A histidine sits on a helix beside an exposed strand in the target, the Tol-pal system-associated acyl-CoA thioesterase from a Gammaproteobacteria bacterium. A 68-residue minibinder pairs its first strand with that strand and rests its helix near the histidine.

Target sequence: MHKLPLRIYYEDTDAQGIVYHSKYLNFFERARAECLREIGYRQEELLKEDIAFVVKKQEIEYFSPAKLDDEIEIKTILSSSKNVSFTFTQSANLKNDEKQVLCKGQVYCGCISLKRNAPAKIPEELRVKMKSLVQNND

Starting binder: ESLLERVRRLVREVANSPAYMKARIVLPGGFSVEIEISRRGDAYVRVRIFDGDREIERLRMDLRDVNQ

Predicted complex (target, then binder):
């Protein structure tokens, strides 16, 4: 399980100091990127091989909002990995109260060839590490 | 603020989604809003409002109308 700590700034909030629902999507995206970096995901290297990871579908539940100056933690688990697709389970919690779940989501990703605009296999070295990561999510 | 205005605001907050997105927003009083956004086939937004498990309202909008 990957954990990304964040602080909420003015730019994240509406006029009432409440975090925009859309900002959690950005927080989740950053956390996924950091999670994958730990196993060798390098976007510029994959692009040289005509490979990109894309989000195909998201499902998210918002339970309660974060506010200006809150410290939150994004938890990220790679919950499944296949040859051309993979799924993350993510949540956002208040850092000082893990029982306070702000939102939870499932993010369905695919691997594509940019030139062909079609599914492509995840490179084998990365695919092996992703499968190991799924098996070690306890 | 009317229900439609509240729905449009919530949809705009999550409108920059992938080809398909479903969001559920929990509201006070046991209510919730489910927002489904699809750019697959007909581009649409569907909004369902629930009181507990019971759907009490349903709206469908052309995705092109949300950003007006």
């Amino acid at each position: 399980m990957h954990k990304l700590p964040l602080r909420i700034y003015y730019e994240d909030t509406d006029a009432q100091g409440i975090v925009y629902h859309s900002k959690y999507l950005n927080f989740f995206e950053r956390a996924r990127a950091e999670c994958l970096r730990e196993i060798g995901y390098r976007q510029e290297e994959l692009l040289k091989e005509d490979i990109a990871f894309v989000v195909k579908k998201q499902e998210i539940e918002y339970f309660s909002p974060a506010k200006l100056d809150d410290e939150i933690e994004i938890k990220t688990i790679l919950s499944s990995s296949k040859n051309v697709s993979f799924t993350f389970t993510q949540s956002a919690n208040l850092k000082n109260d893990e029982k306070q779940v702000l939102c939870k989501g499932q993010v369905y990703c695919g691997c594509i060839s940019l030139k062909r605009n079609a599914p492509a296999k995840i490179p084998e070295e990365l695919r092996v590490k992703m499968k190991s990561l799924v098996q070690n999510n306890d | 603020e009317s229900l439609l205005e509240r729905v449009r605001r919530l949809v705009r907050e999550v409108a920059n989604s992938p080809a398909y997105m479903k969001a559920r927003i929990v509201l006070p009083g046991g209510f919730s809003v489910e927002i489904e956004i699809s750019r697959r086939g007909d581009a649409y937004v569907r909004v369902r409002i629930f009181d507990g498990d019971r759907e009490i309202e349903r709206l469908r909008m052309d995705l092109r109308d949300v950003n007006q």

All structures and shifts in binding here come from computation, not measurement.

## Trial 1: Y20F and V26A

Problem: Binder Tyr20 lies against target Lys57, and binder Val26 against target Tyr62 and Phe63. Were the binder to carry Y20F and V26A, how would it fare?

Solution: Likely worse than the start. Phe20 keeps the tyrosine's contacts, but Ala26 stops packing against target Tyr62, and binder Arg24 loses its salt bridge. The smaller alanine may be responsible, though neither change is tested alone.

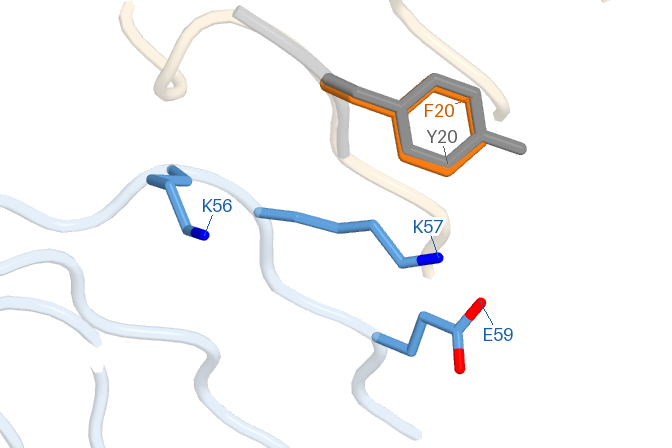
Y20F near target Lys56, Lys57 and Glu59, with the old side chain gray, the new orange and target residues blue. Dashes in these pictures mark polar contacts in a single prediction; the text counts only contacts that most of the models share.

## Trial 2: L10V and E13I

Problem: On the binder's helix, Leu10 grazes target His21 and Glu13 hydrogen-bonds to it. Gain, loss or no change from L10V with E13I?

Solution: A large predicted loss. No reliable bound arrangement emerges. Isoleucine cannot make that hydrogen bond, and two beta-branched residues may weaken the helix.

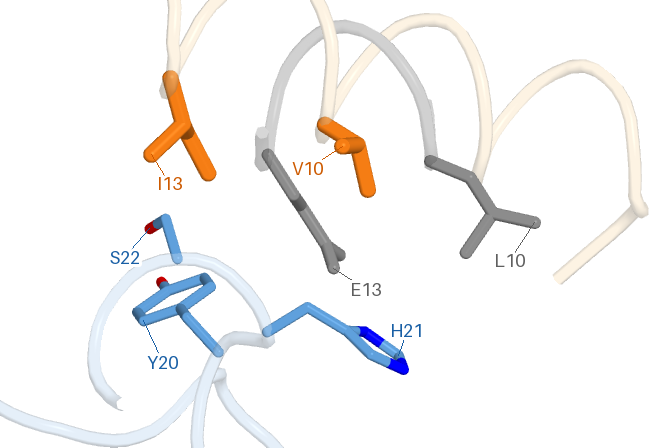
L10V and E13I near target Tyr20, His21 and Ser22.

## Trial 3: A23R and R24N

Problem: Binder Ala23 brushes target Ile60 and Tyr62, while binder Arg24 pairs with their backbones and salt-bridges target Glu61. What verdict would you give A23R with R24N?

Solution: Very unfavourable; predicted binding drops sharply. The binder finds no convincing placement. Arginine may crowd position 23, and asparagine lacks the charge for the bridge.

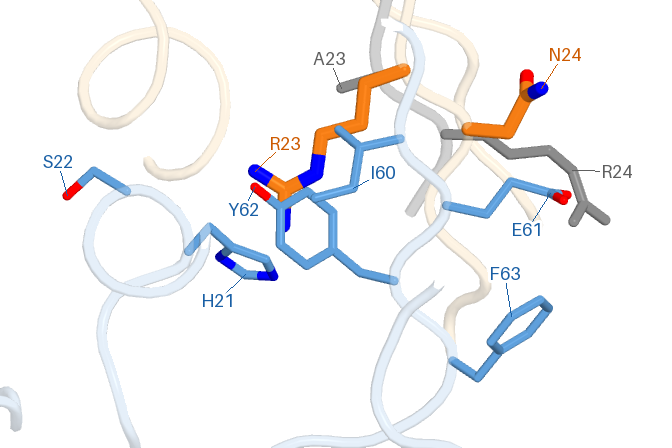
A23R and R24N, overlaid on the earlier pose, near target Ile60, Glu61 and Tyr62.

## Trial 4: E1S and R46L

Problem: Neither the binder's terminal Glu1 nor its third-strand Arg46 steadily touches the target. Predict the consequence of E1S with R46L.

Solution: Probably stronger engagement, and both changes carry forward. Neither new residue makes steady contact, so the contacts leave this gain unexplained.

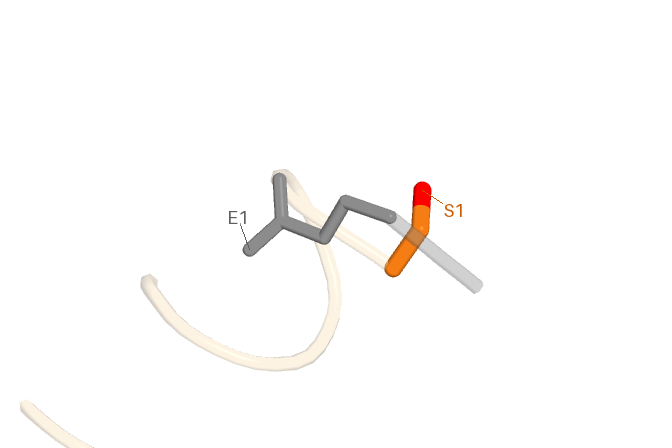
E1S, with no target residue close enough to draw.

## Trial 5: A19D and K22Q

Problem: Binder Ala19, in a loop, bonds backbone to backbone with target Lys56, as binder Lys22 does with target Gln58 and Ile60. What do A19D and K22Q do to affinity?

Solution: They are predicted to lower it. Gln22 keeps its pairing, but Asp19 only skims target Lys56, so the lost backbone bond may contribute.

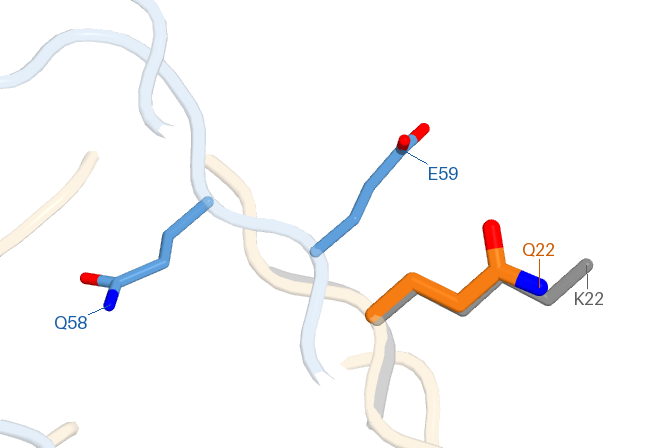
K22Q beside target Gln58 and Glu59.

## Trial 6: I25N

Problem: Binder Ile25, on the pairing strand, nestles against target His21 and Tyr62. With I25N, how would the binder fare against the best design so far?

Solution: Likely far worse. No dependable pose remains, probably because a polar amide is a poor substitute for hydrocarbon against these rings.

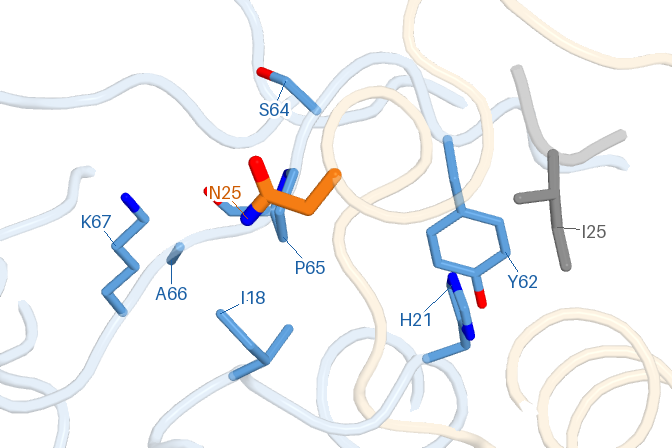
I25N, overlaid on the earlier pose, near target Ile18, His21 and Tyr62.

## Trial 7: S17N and Y20Q

Problem: Binder Ser17 has no steady contact; binder Tyr20 rests on target Lys57 and pairs with the backbone on either side. Gain, loss or no change from S17N with Y20Q?

Solution: A predicted loss. The binder shifts, with Asn17 bonding to target Glu29 and Gln20 meeting target Val55 and Gln58. These contacts apparently cannot replace position 20's strand pairing.

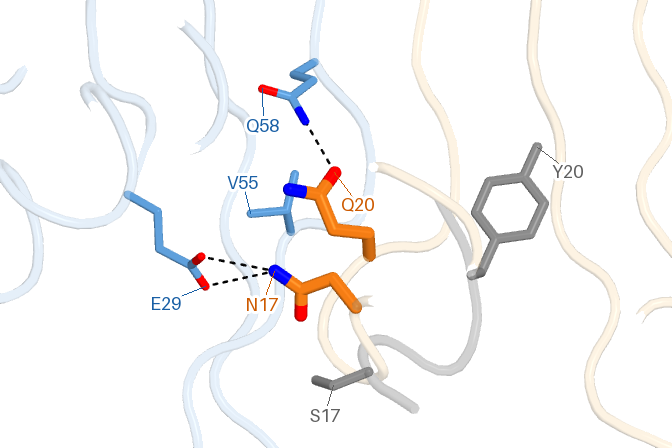
S17N and Y20Q near target Glu29, Val55 and Gln58.

## Trial 8: I25V

Problem: Binder Ile25 touches both target His21 and Tyr62. What verdict would you give I25V, which removes one carbon?

Solution: Unfavourable; modelled binding goes down. Valine retains Tyr62 but misses His21, suggesting that reach matters here as well as hydrophobicity.

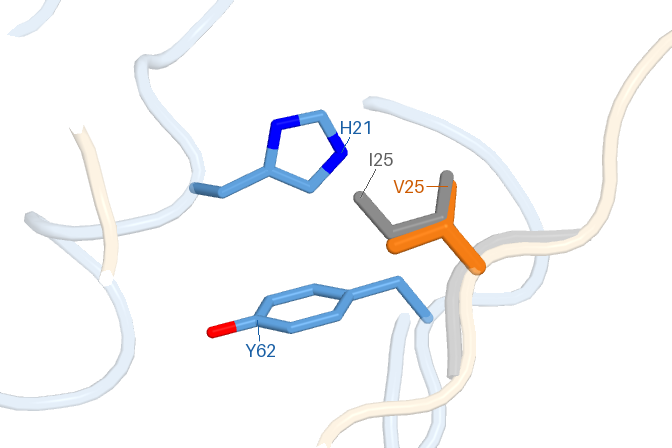
I25V beside target His21 and Tyr62.

## Trial 9: M21L and R40F

Problem: Binder Met21 leans on target Leu25, and binder Arg40, in a loop, grazes target Lys56. Predict the consequence of M21L with R40F.

Solution: Probably no change in engagement, and neither is kept. Leu21 contacts target Leu25 and Gln58, while Phe40 has no lasting partner. Leucine seems an adequate hydrophobic substitute.

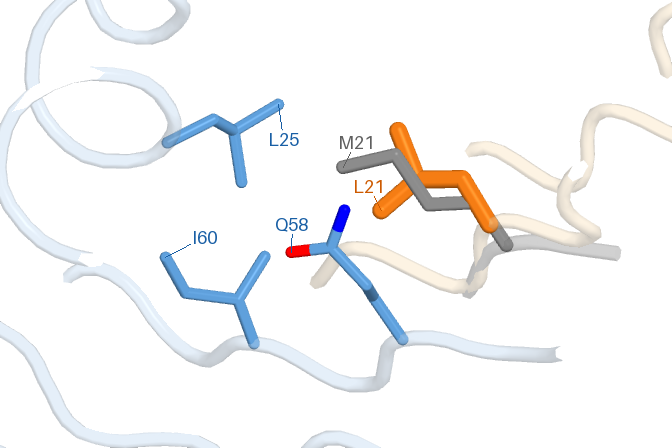
M21L among target Leu25, Gln58 and Ile60.

## Trial 10: P18G and Y20L

Problem: Binder Pro18 sits against target Val55 and Lys56, just before binder Tyr20 joins the target strand at Lys57. What do P18G and Y20L do to affinity?

Solution: They lower predicted affinity greatly. The pose moves, Gly18 loses contact, and Leu20 turns to target Leu25, Gln58 and Ile60. A floppier loop may compound the lost pairing.

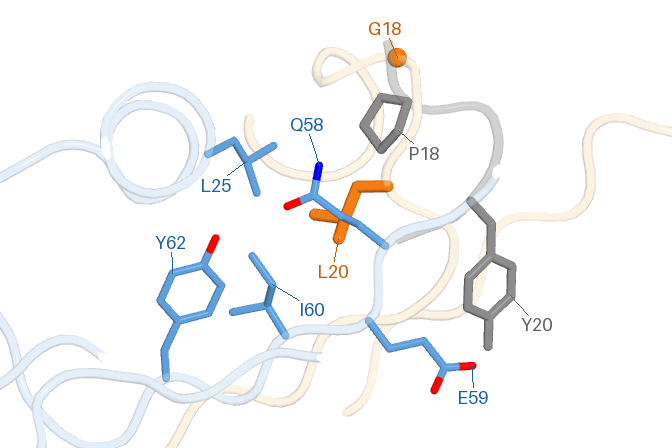
P18G and Y20L with target Leu25, Gln58 and Ile60.

## Trial 11: A19E and R24K

Problem: Binder Ala19 bonds to target Lys56's backbone, and binder Arg24 salt-bridges target Glu61. Were the binder to carry A19E and R24K, how would it fare?

Solution: Likely on par with the best design so far, which stays. Both interactions survive, suggesting that lysine supplies the charge as well as arginine does.

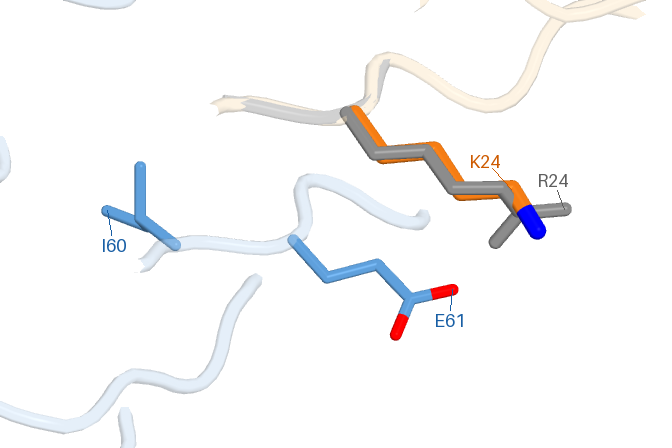
R24K beside target Ile60 and Glu61.

## Trial 12: R6E

Problem: Arg6, on the binder's helix, salt-bridges target Asp14 and contacts target Ile18, Val19 and His21. Gain, loss or no change from R6E?

Solution: A predicted gain, carried forward. Glu6 lies against target Tyr20 and His21, hydrogen-bonding to the histidine's backbone and side chain. Binder Ser1 now touches target Asp14. The new interactions apparently outweigh the lost bridge.

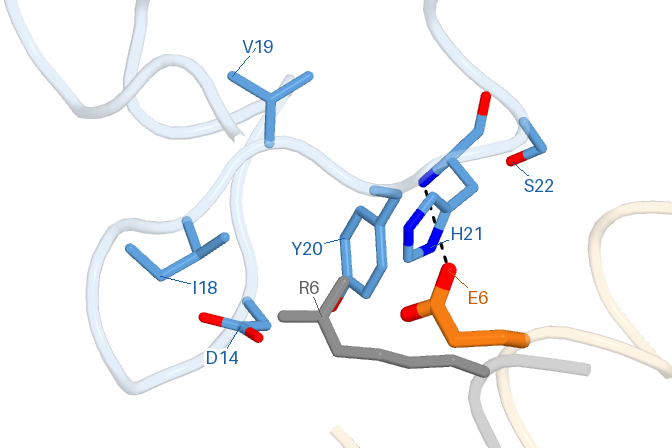
R6E near target Asp14, Tyr20 and His21.

## Trial 13: R9H

Problem: Arg9, on the same helix, lies along target Tyr20 and hydrogen-bonds to it. What verdict would you give R9H?

Solution: Strongly unfavourable; computed binding falls steeply. His9 still touches the ring, but the hydrogen bond disappears and the binder shifts. Histidine is probably too short to do both jobs.

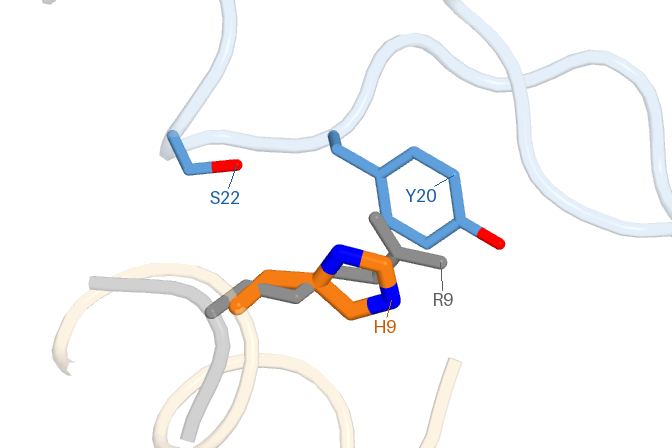
R9H near target Tyr20 and Ser22.

## Trial 14: E13Y and Y20L

Problem: Binder Glu13 contacts target Leu25 and Asn26, close to the like-charged target Glu29. Binder Tyr20 contacts target Lys57 and Gln58. Predict the consequence of E13Y with Y20L.

Solution: Probably unchanged engagement, so neither is adopted. In a shifted pose, Tyr13 covers target Leu25 and Asn26 and hydrogen-bonds to Glu29, while Leu20 trades strand pairing for target Val55. Opposing effects may cancel.

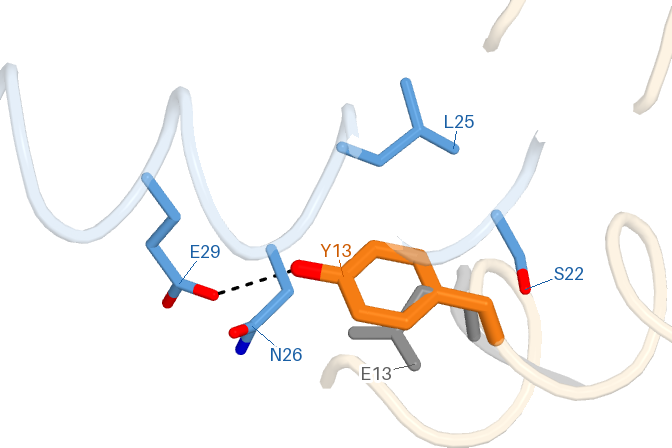
E13Y near target Leu25, Asn26 and Glu29.

## Trial 15: Y20L

Problem: Binder Tyr20 rests on target Lys57 and pairs with target Gln58's backbone. What does Y20L alone do to affinity?

Solution: It lowers predicted affinity. Leu20 again moves to target Val55 and loses the pairing, the likely cost. By comparison, E13Y appears to compensate in the previous trial, perhaps by replacing repulsion with a hydrogen bond.

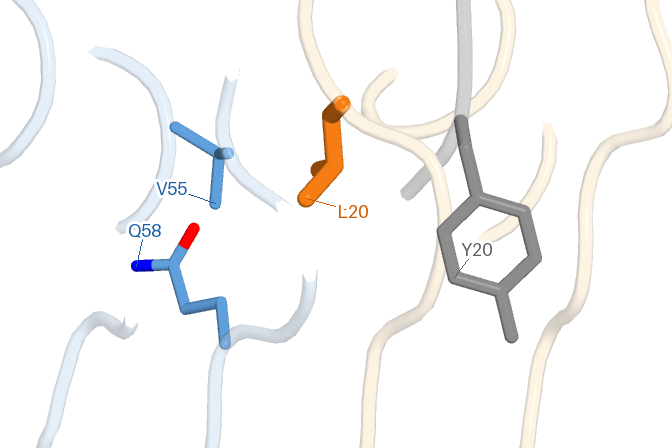
Y20L near target Val55 and Gln58.

## Trial 16: A19G

Problem: Binder Ala19 holds target Lys56 through a backbone bond. How would a binder carrying A19G fare?

Solution: Likely on par with the best design so far, and it is not kept. That bond fades, as does binder Pro18's packing against target Val55 and Lys56. The loop seems to tolerate some loosening, so losing this bond alone may not explain trial 5.

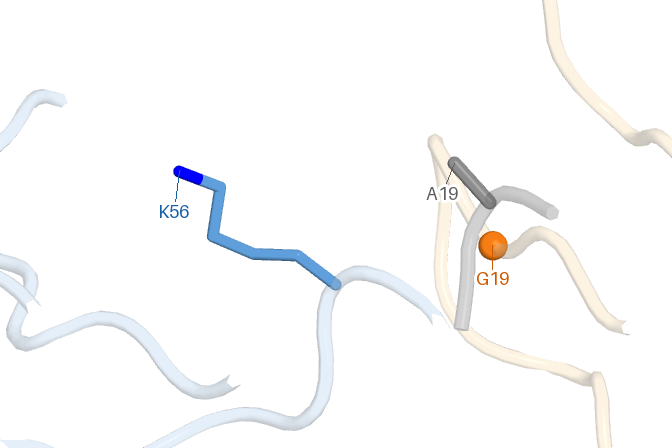
A19G beside target Lys56.

## What the predictions favour

The best design overall carries E1S, R6E and R46L and is predicted to bind far better than the start.

Final binder: SSLLEEVRRLVREVANSPAYMKARIVLPGGFSVEIEISRRGDAYVLVRIFDGDREIERLRMDLRDVNQ

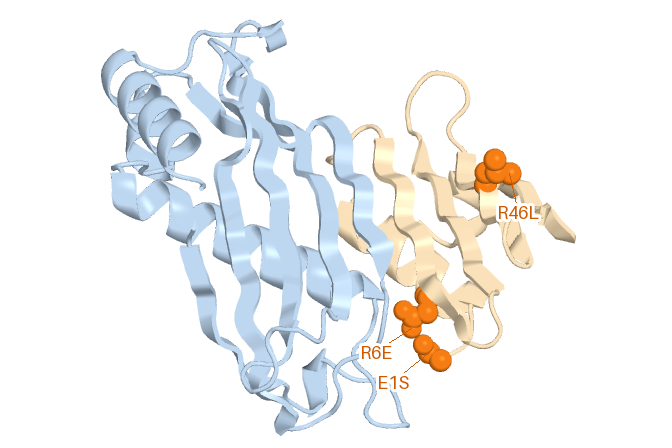
The final complex, target pale blue and binder pale orange, with the changed side chains as orange spheres.

The predictions favour a binder strand paired with the target's backbone from Gln58 to Tyr62. Along the binder strand, they prefer an aromatic residue at 20, methionine or leucine at 21, and a positive charge at 24 facing target Glu61. Isoleucine suits binder position 25, reaching both target His21 and Tyr62. Keeping binder Ala23 and Val26 also looks sensible, though that evidence, as for 21 and 24, comes from paired changes.

On the binder's helix, they favour glutamate at 6 bonding to target His21 and arginine at 9 holding target Tyr20. Tyrosine at binder position 13 is promising but untested alone. They discourage shortening binder Arg9 or Ile25, making position 25 polar, placing beta-branched residues at both 10 and 13, and giving up the ring at 20.